The target is the divalent-cation tolerance protein CutA from a Gammaproteobacteria bacterium.

Target sequence: MSSADDIQIVFCTVPDPDSGQRIASHLVEYRLAACVNLIPEIKSVYRWKGEICTDSESLLMIKSRVADYKDLESTLCRLHPYELPEIIAVPLTNGLSAYLDWVRSIKNEAP

Starting nanobody, numbered sequentially rather than by an antibody scheme: DVQLVESGGGLVNPGGSLRLSCAASGRSISNYVVGWFRQAPGKEREFVVAIVNGGIKLDAVSLEGRFTISRDNAKNTVYLQINSLRPEDTAVYYCASRERDIRRPVNRPENYDYWGQGTLVTVSS

Folding the sequences together gives this model.
């Protein structure tokens, strides 16, 4: 049985669904992610310059290989409309074997 | 108090190249976000590319190989090199600037404080 620690979920908050869709489509097209879920209408609560702020945003949940993180992050930084985007990753601990194999295979698929 | 003047537009054949300039005066824009937008006839103004403190922001990675943005702080000028021009690149190109603000998206025209007059790029069909 293969370990799942070579696969990650990357969370990336975007300011609106259109930005989220554009970024998600690009990541899949360029094989930086196997799948991206777009979760609309989240509330983001945070402290900024001494104030508590609340924004309506969208959340990307990105399934990708850990080995691709550096390229994924670089691409997100270039496409993301925020100067400082939220990009954080967690490794998987487990998953359906066939699904994980599919995620591992995205760079090896023919055009 | 920041004035922006674009230059370098013109008529060009498909496959050609142009270098657009955005010369700033009044203040140094070295710490500003500087963006390029374009507006084709009958269409809304759309984001192309911006240069920020931490790098470059693109509307689409497909533009990366054709659109290159750079900043010359000594000349207080931002450049947009456009290669492999296509008829669909025909538009008025606008330079815009604003101060840094990590919570305001750079791809929205309403988030920019200073605008140039625009320079027309025409790619013959």
């Amino acid at each position: 049985m293969s370990s799942a620690d070579d696969i990650q979920i990357v969370f990336c908050t975007v300011p609106d669904p259109d930005s989220g869709q554009r970024i998600a489509s690009h990541l899949v097209e360029y094989r930086l992610a196997a799948c991206v879920n777009l979760i609309p209408e989240i509330k983001s609560v945070y402290r900024w310059k001494g104030e508590i702020c609340t924004d309506s945003e969208s959340l990307l949940m990105i399934k990708s290989r850990v080995a691709d993180y550096k390229d994924l992050e670089s691409t997100l930084c270039r496409l993301h409309p925020y100067e400082l985007p939220e990009i954080i990753a967690v490794p998987l601990t487990n998953g359906l074997s066939a699904y994980l194999d599919w995620v591992r295979s995205i760079k090896n698929e023919a055009p | 108090d920041v004035q922006l003047v674009e230059s370098g537009g013109g008529l060009v054949n498909p496959g050609g190249s142009l270098r657009l300039s955005c010369a700033a005066s009044g203040r140094s824009i070295s710490n500003y976000v500087v963006g390029w937008f374009r507006q084709a006839p009958g269409k809304e103004r759309e984001f192309v590319v911006a240069i920020v403190n931490g790098g470059i922001k693109l509307d689409a990675v497909s533009l990366e190989g054709r659109f290159t943005i750079s900043r010359d702080n000594a000349k207080n000028t931002v450049y947009l090199q456009i290669n492999s021009l296509r008829p669909e690149d025909t538009a008025v190109y606008y330079c815009a600037s604003r101060e840094r603000d990590i919570r305001r998206p750079v791809n929205r025209p309403e988030n920019y404080d200073y605008w140039g007059q625009g320079t027309l790029v025409t790619v013959s069909s």

All structures and changes in binding are computational predictions that no measurement has confirmed.

The first variant of the binder is Asp59His/Pro105Phe/Asn107Phe. In CDR2, the Asp59 backbone hydrogen-bonds to target Arg22. In CDR3, Pro105 lies against target Pro15, Pro81 and Tyr82, and Asn107 against Pro81. The prediction is a large regression from the starting design, which remains the working design. No reliable pose emerges. Two new rings may crowd target Pro81, although no edit is isolated.

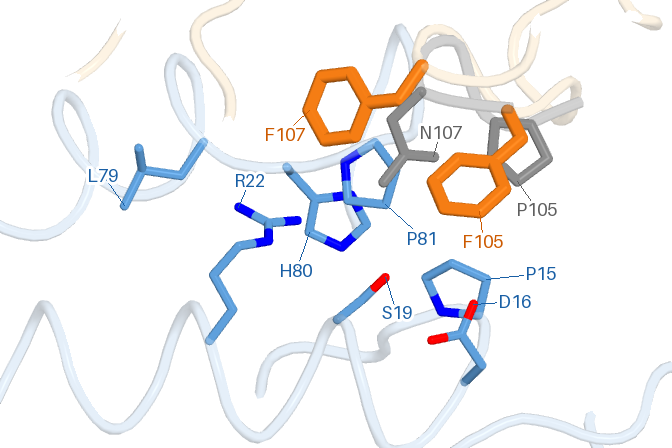
Pro105Phe and Asn107Phe near target Pro15 and Pro81, with old side chains gray, new ones orange and target residues blue. Dashes in these pictures mark polar contacts in a single prediction; the text goes by what most predictions agree on, which may be fewer bonds.

Lys57Trp/Ile102His alters both loops. Lys57 hydrogen-bonds to the target backbone at Cys77, His80 and Tyr82. Ile102 contacts target Trp48, Glu83 and Leu84, and its backbone bonds to Glu83. This variant is predicted to bind more loosely than the working design. Trp57 only grazes target Cys77 and Arg78, and binder Leu58 loses its backbone bond to Arg78. His102 keeps only Trp48 and Leu84, while binder Asp101 gains a bond to Trp48. A plausible cause is that tryptophan cannot replace an amine serving several backbone carbonyls.

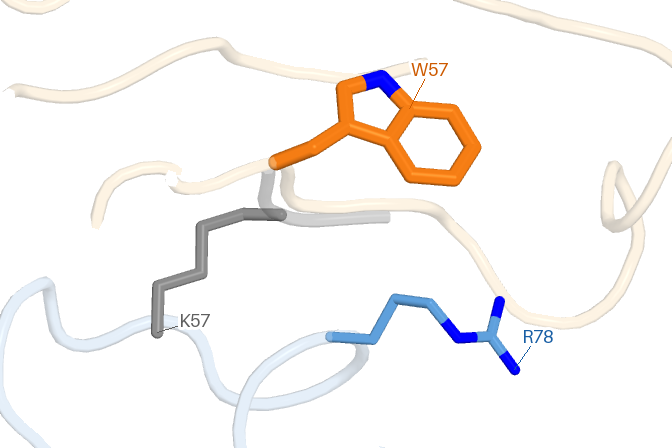
Lys57Trp beside target Arg78, with the old binder laid onto the new pose.

Arg103Phe replaces a CDR3 residue that hydrogen-bonds to target Tyr46, rests on Tyr46 and Tyr82, and forms salt bridges with Asp55 and Glu57. The computed outcome is essentially no change, and the edit is not kept. Phe103 lies against target Tyr46 and Trp48, so aromatic packing may offset the lost polar bonds.

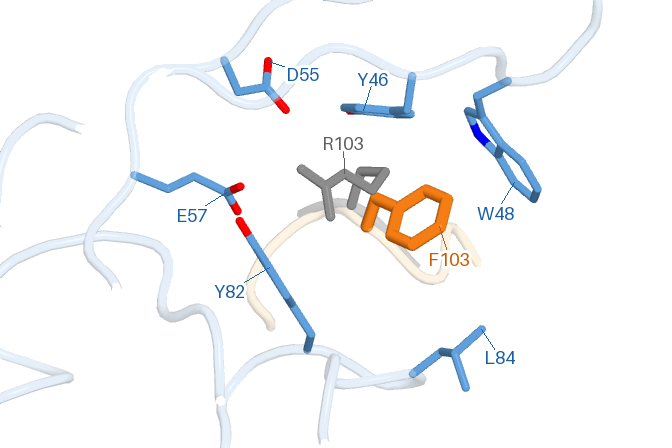
Arg103Phe among target Tyr46, Trp48, Asp55, Glu57 and Tyr82.

Asp101Gln/Arg103Phe/Asn107Phe combines that edit with changes at Asp101, whose backbone bonds to target Glu83, and Asn107, which touches target Pro81. Predicted binding is far worse than that of the working design, with no trustworthy pose. Because Arg103Phe alone is tolerated, suspicion falls on the other edits or the combination.

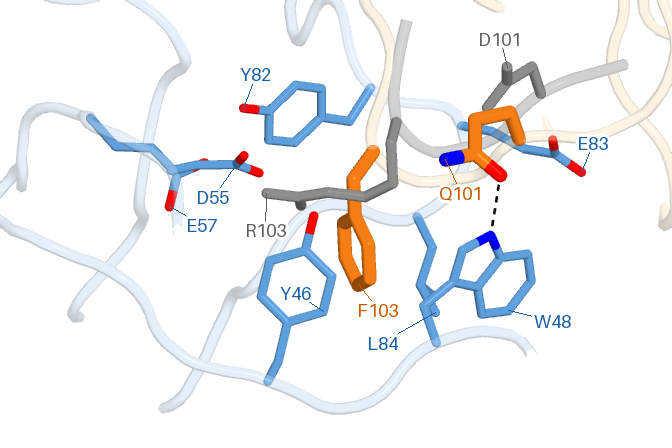
Arg103Phe and Asp101Gln near target Tyr46, Trp48 and Glu83.

Asp59Leu/Ile102Phe/Arg103His edits the residues facing target Arg22, the Trp48/Leu84 patch and the Asp55/Glu57 pair, respectively. The model shows a regression. Leu59 keeps the backbone bond and adds target Leu79, His80 and Pro81. Phe102 retains the packing but not the bond to Glu83, His103 only rests on Tyr46 and Trp48, and binder Asn107 leaves Pro81. Histidine may compensate for the salt bridges less well than phenylalanine, but the effects cannot be separated.

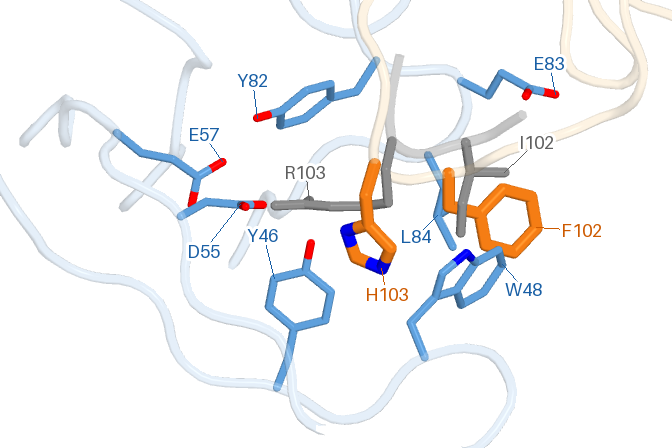
Arg103His and Ile102Phe near target Tyr46, Trp48 and Leu84.

Ile102Leu/Asn107Leu/Arg108Thr changes the residues on target Trp48 and Pro81, together with Arg108, which forms a salt bridge with target Asp16. The result is expected to be a looser binder. Both leucines preserve their packing, although Leu102 lacks the bond to Glu83. Thr108 makes no lasting contact, and binder Val106 stops packing against Pro81. Leaving Asp16 without a partner may contribute.

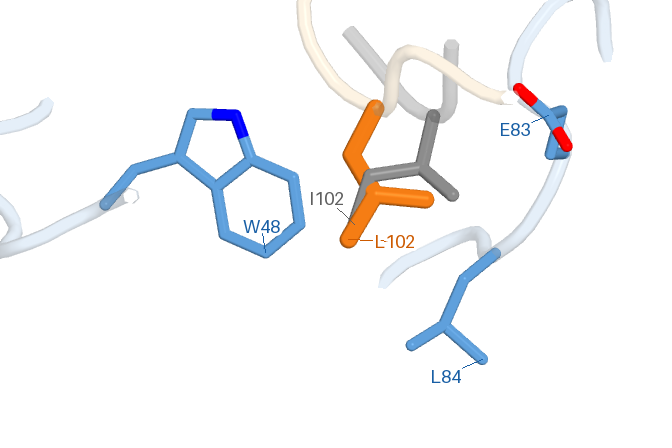
Ile102Leu beside target Trp48, Glu83 and Leu84.

In Arg100Lys/Pro105Ala, the original Arg100 merely brushes target Glu83, whereas Pro105 sits among target Pro15, Pro81 and Tyr82. The predicted outcome is a loss. Both replacements keep the same partners, so the contacts do not explain it. Proline may help by holding CDR3 in shape.

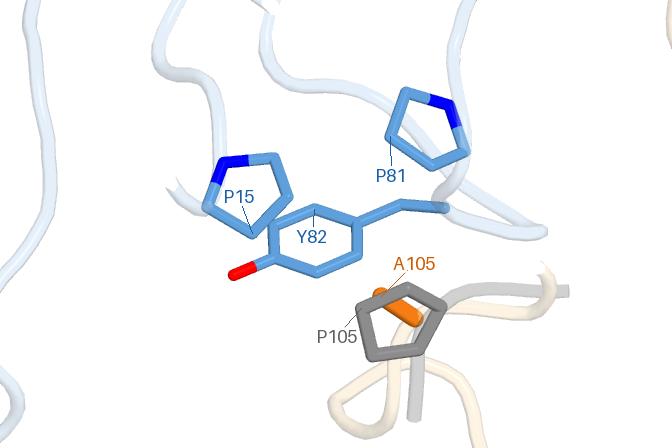
Pro105Ala beside target Pro15, Pro81 and Tyr82.

Arg103Tyr/Val106Phe/Arg108Tyr replaces the arginines paired with target Asp55, Glu57 and Asp16, and the valine that lies against target Pro81 and bonds to it backbone to backbone. Modelled binding is much worse, and the pose is too uncertain to read. Three new rings may be more than this loop can accommodate.

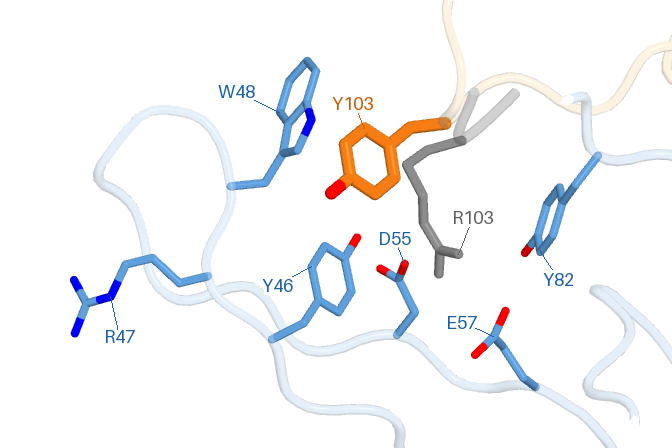
Arg103Tyr near target Tyr46, Trp48, Asp55 and Glu57.

Ile102Tyr changes only the residue contacting target Trp48, Glu83 and Leu84. The prediction is no appreciable change, and isoleucine stays. Tyr102 keeps Trp48 and Leu84 but gives up Glu83, suggesting that this hydrophobic patch accepts a larger side chain and that the Glu83 contact is dispensable.

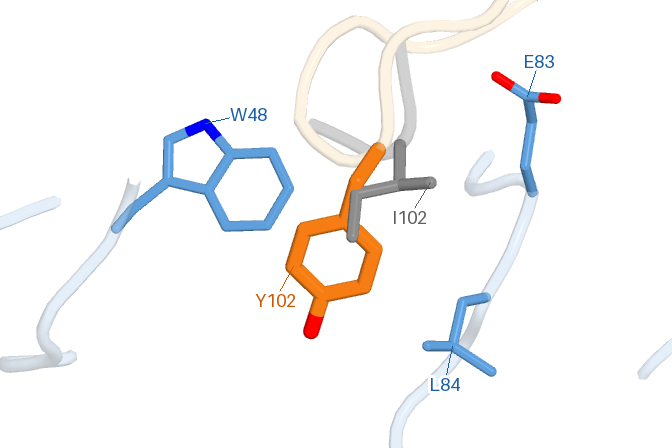
Ile102Tyr beside target Trp48, Glu83 and Leu84.

Val33His/Pro105Leu edits a CDR1 residue at the fringe of target Glu83 and the proline nestled against target Pro15, Pro81 and Tyr82. This variant is predicted to bind far more loosely, and no dependable pose is found. Every variant replacing Pro105 has lost ground, which suggests a need for its compact ring, though each carries other edits.

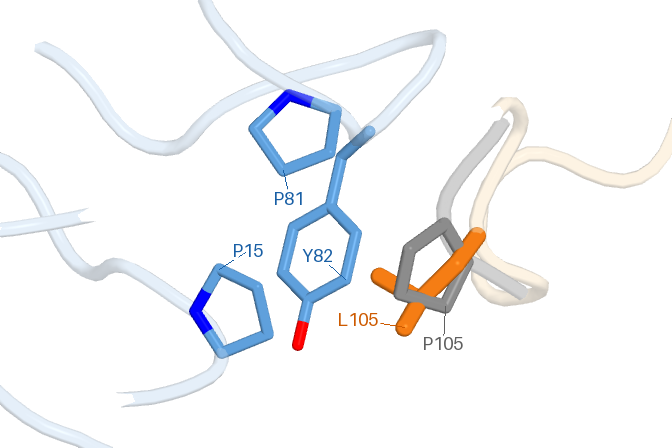
Pro105Leu beside target Pro15, Pro81 and Tyr82.

Gly55Lys adds a side chain at a CDR2 position with no persistent target contact. The computed outcome is an improvement, and this becomes the working design. Lys55 also makes no steady contact. Elsewhere, binder Asp59 now packs against target Arg22, and Ile102 loses its bond to Glu83. The benefit is presumably indirect, through loop shape or overall charge.

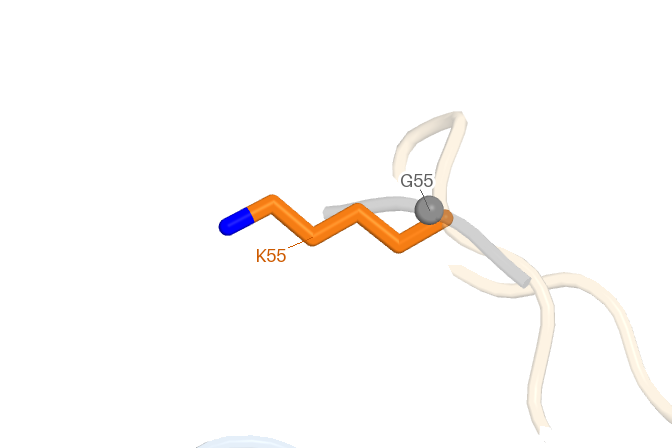
Gly55Lys, with no target residue close enough to draw.

Asp101Tyr replaces the acidic residue whose backbone bonds to target Glu83. Predicted binding is worse than that of the working design. Tyr101 keeps that bond, hydrogen-bonds to target Tyr46 and lies against Trp48. Binder Arg103 loses those same two interactions while gaining a salt bridge with target Glu86, and Asp59 stops packing against Arg22. The tyrosine appears to compete with Arg103 for its site.

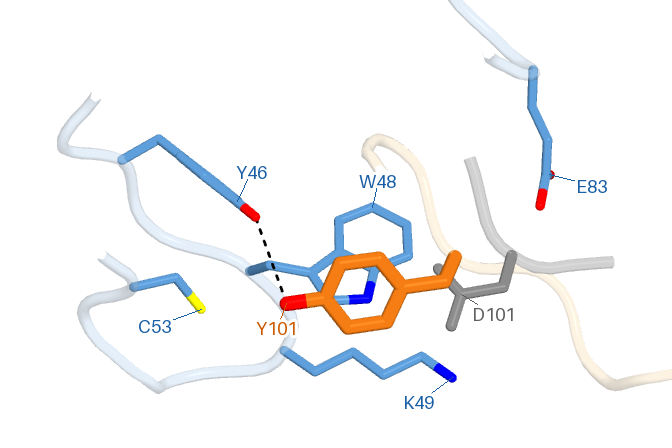
Asp101Tyr near target Tyr46, Trp48, Lys49 and Glu83.

Val52Ile/Asn53Gly/Arg108Tyr edits Val52, which touches target Glu83, Asn53, which has no regular partner, and Arg108, which pairs with target Asp16. The model shows an improvement, and all three edits are carried forward. Ile52 stays on Glu83, Gly53 remains uninvolved, and Tyr108 both hydrogen-bonds to and rests on Asp16. In the framework, binder Val61 gains target His26, Tyr30 and Leu79 as Leu63 leaves Leu79. The Asp59 packing on Arg22 and the Arg98 salt bridge with Glu83 disappear. Asp16 apparently needs no charged partner, but the gain cannot be assigned to one edit.

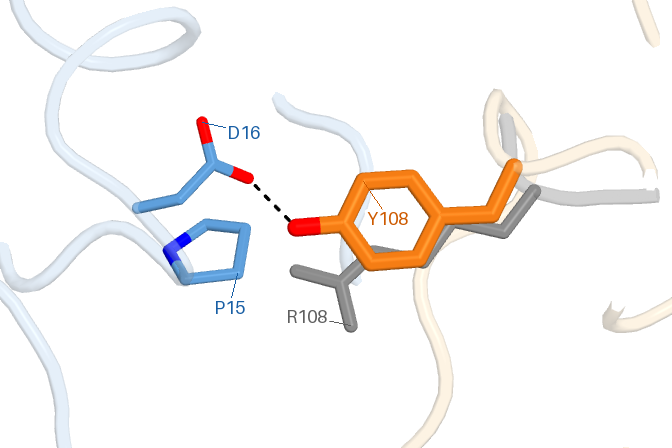
Arg108Tyr beside target Pro15 and Asp16.

Lys57Phe/Tyr108Trp replaces the lysine bonded to the target backbone at Cys77, His80 and Tyr82, and the tyrosine on target Asp16. The result is expected to be a far looser binder. Phe57 touches only target Glu83, whereas Trp108 still bonds to Asp16 and reaches Pro15. Binder Val61 and Glu64 stop packing against target Tyr30 and Arg78, respectively. As with tryptophan at position 57, loss of the lysine's hydrogen bonds is the likeliest cause.

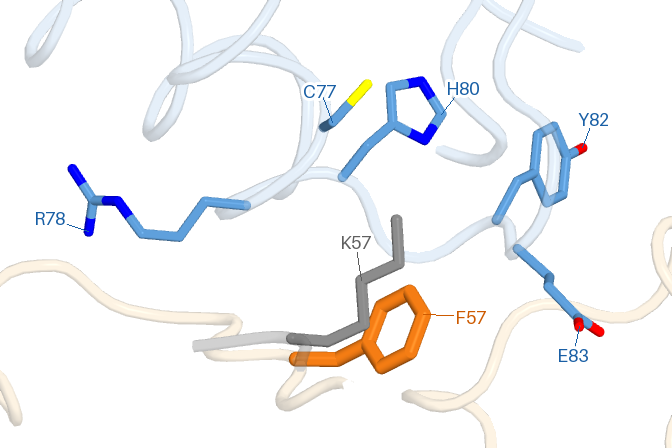
Lys57Phe near target Cys77, His80, Tyr82 and Glu83.

In Leu58Phe/Arg98Gly, the original Leu58 shares a backbone hydrogen bond with target Arg78, and Arg98 no longer has a stable partner. The predicted outcome is an improvement, giving a new working design. Phe58 keeps the bond and also lies against Arg78, while Gly98 makes no contact. Binder Leu63 settles on target His26, Arg78 and Leu79 as Val61 withdraws. An aromatic face suits an arginine side chain and may explain the gain, although Gly98 could also reshape CDR3.

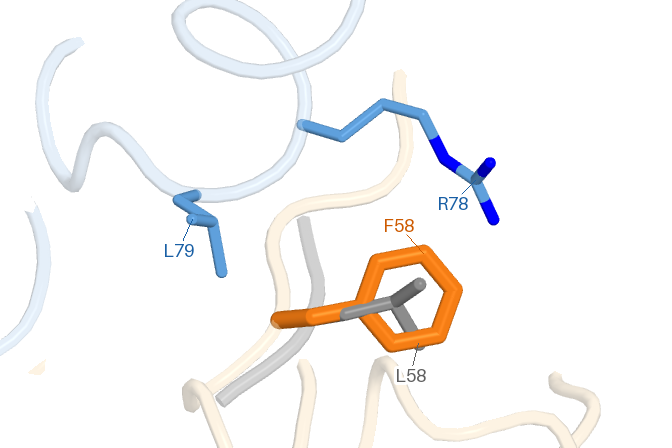
Leu58Phe beside target Arg78 and Leu79.

Val33Ala/Gly54Asp changes a CDR1 and a CDR2 residue, neither in sustained contact with the target. Modelled binding is on par with the working design, which is retained. Neither replacement engages the target, probably explaining the indifference, and binder Leu63 loses target His26 at no evident cost.

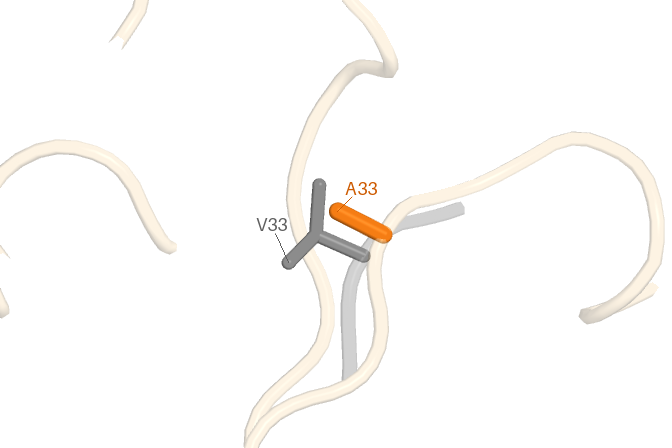
Val33Ala, with no target residue within drawing range.

Val33Ala alone shortens the same non-contacting residue. The prediction is again no real change, and valine stays. Ala33 is likewise clear of the target, so this side chain seems to contribute little.

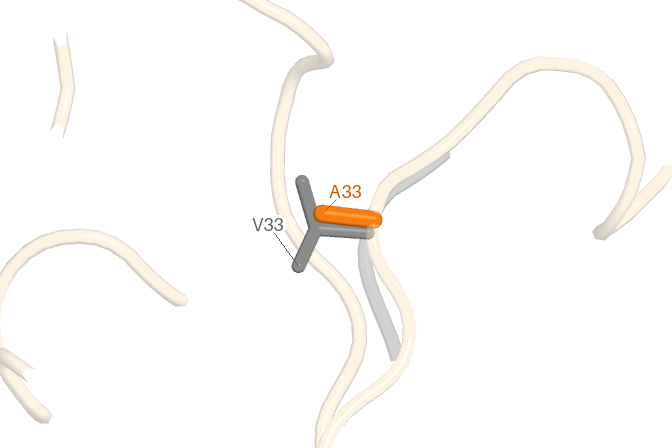
Val33Ala, shown without target residues because none is near enough.

Val106Ile/Asn107Lys edits two residues that lie against target Pro81. Val106 also bonds to its backbone, and Asn107 now hydrogen-bonds to target Ser19. This variant is predicted to bind far more loosely. Ile106 keeps both interactions, while Lys107 retains Ser19 and gains a salt bridge with target Asp16 but leaves Pro81. Binder Leu63 loses its contacts, and Val61 returns to target His26 and Leu79. A poorer fit around Pro81 is possible, but the contacts do not account for so large a drop.

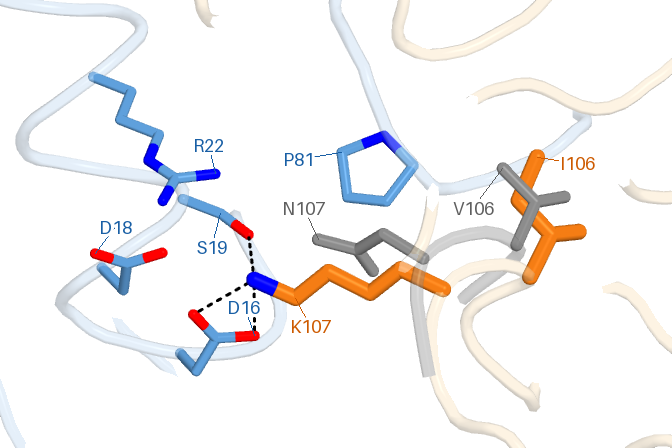
Asn107Lys and Val106Ile near target Asp16, Ser19 and Pro81.

Tyr32Asp/Val33Ala alters two CDR1 residues that stay off the target. The computed outcome is about neutral, and the edits are not kept. Neither new residue makes contact, and binder Asp59 regains its backbone bond to target Arg22. Val61 again takes over from Leu63 on target His26 and Leu79, suggesting that this exchange costs little in itself.

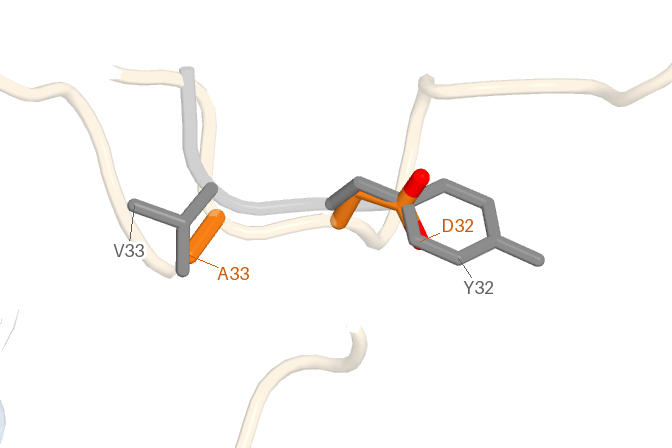
Tyr32Asp and Val33Ala, with no target residue near enough to show.

The best design overall carries Val52Ile/Asn53Gly/Gly55Lys/Leu58Phe/Arg98Gly/Arg108Tyr. It has a confidently modelled interface and is predicted to bind far better than the starting design.

Final sequence: DVQLVESGGGLVNPGGSLRLSCAASGRSISNYVVGWFRQAPGKEREFVVAIIGGKIKFDAVSLEGRFTISRDNAKNTVYLQINSLRPEDTAVYYCASGERDIRRPVNYPENYDYWGQGTLVTVSS

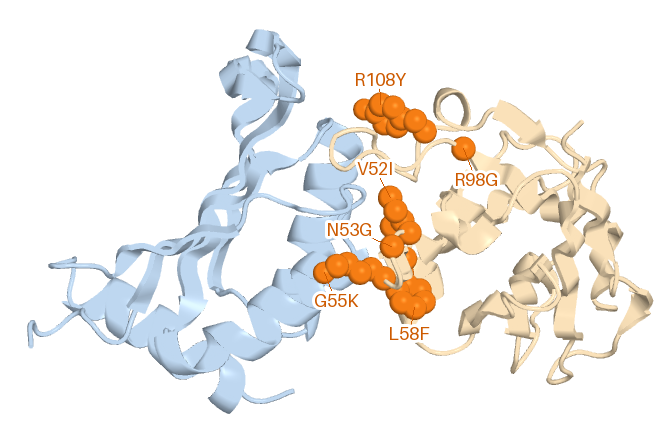
The whole final complex, with the target pale blue, the binder pale orange and side chains that differ from the start as orange spheres.

The predictions favor a binder that grips the target from Cys77 to Leu84 with both CDR2 and CDR3. In CDR2, they favor Lys57 bonding to the target backbone and an aromatic residue at 58 against Arg78, with an aliphatic framework residue, Leu63 or Val61, covering His26 and Leu79. In CDR3, they favor hydrophobic bulk at 102 on Trp48 and Leu84, arginine or phenylalanine at 103 on Tyr46, the compact Pro105, Val106 and Asn107 around Pro81, and a hydrogen-bonding residue such as tyrosine at 108 facing Asp16. In the final model, binder Asp59, Arg100 and Asp101 add salt bridges to target Arg22, Glu83 and Lys49, respectively. Lys55 helps without a direct contact, whereas trimming CDR1 makes little difference.

The predictions disfavor aromatic residues at 57, tyrosine at 101, replacement of Pro105 and larger side chains at 106 and 107, although only the edit at 101 is tested alone. New contacts do not guarantee a predicted gain, particularly when they displace a neighbor's.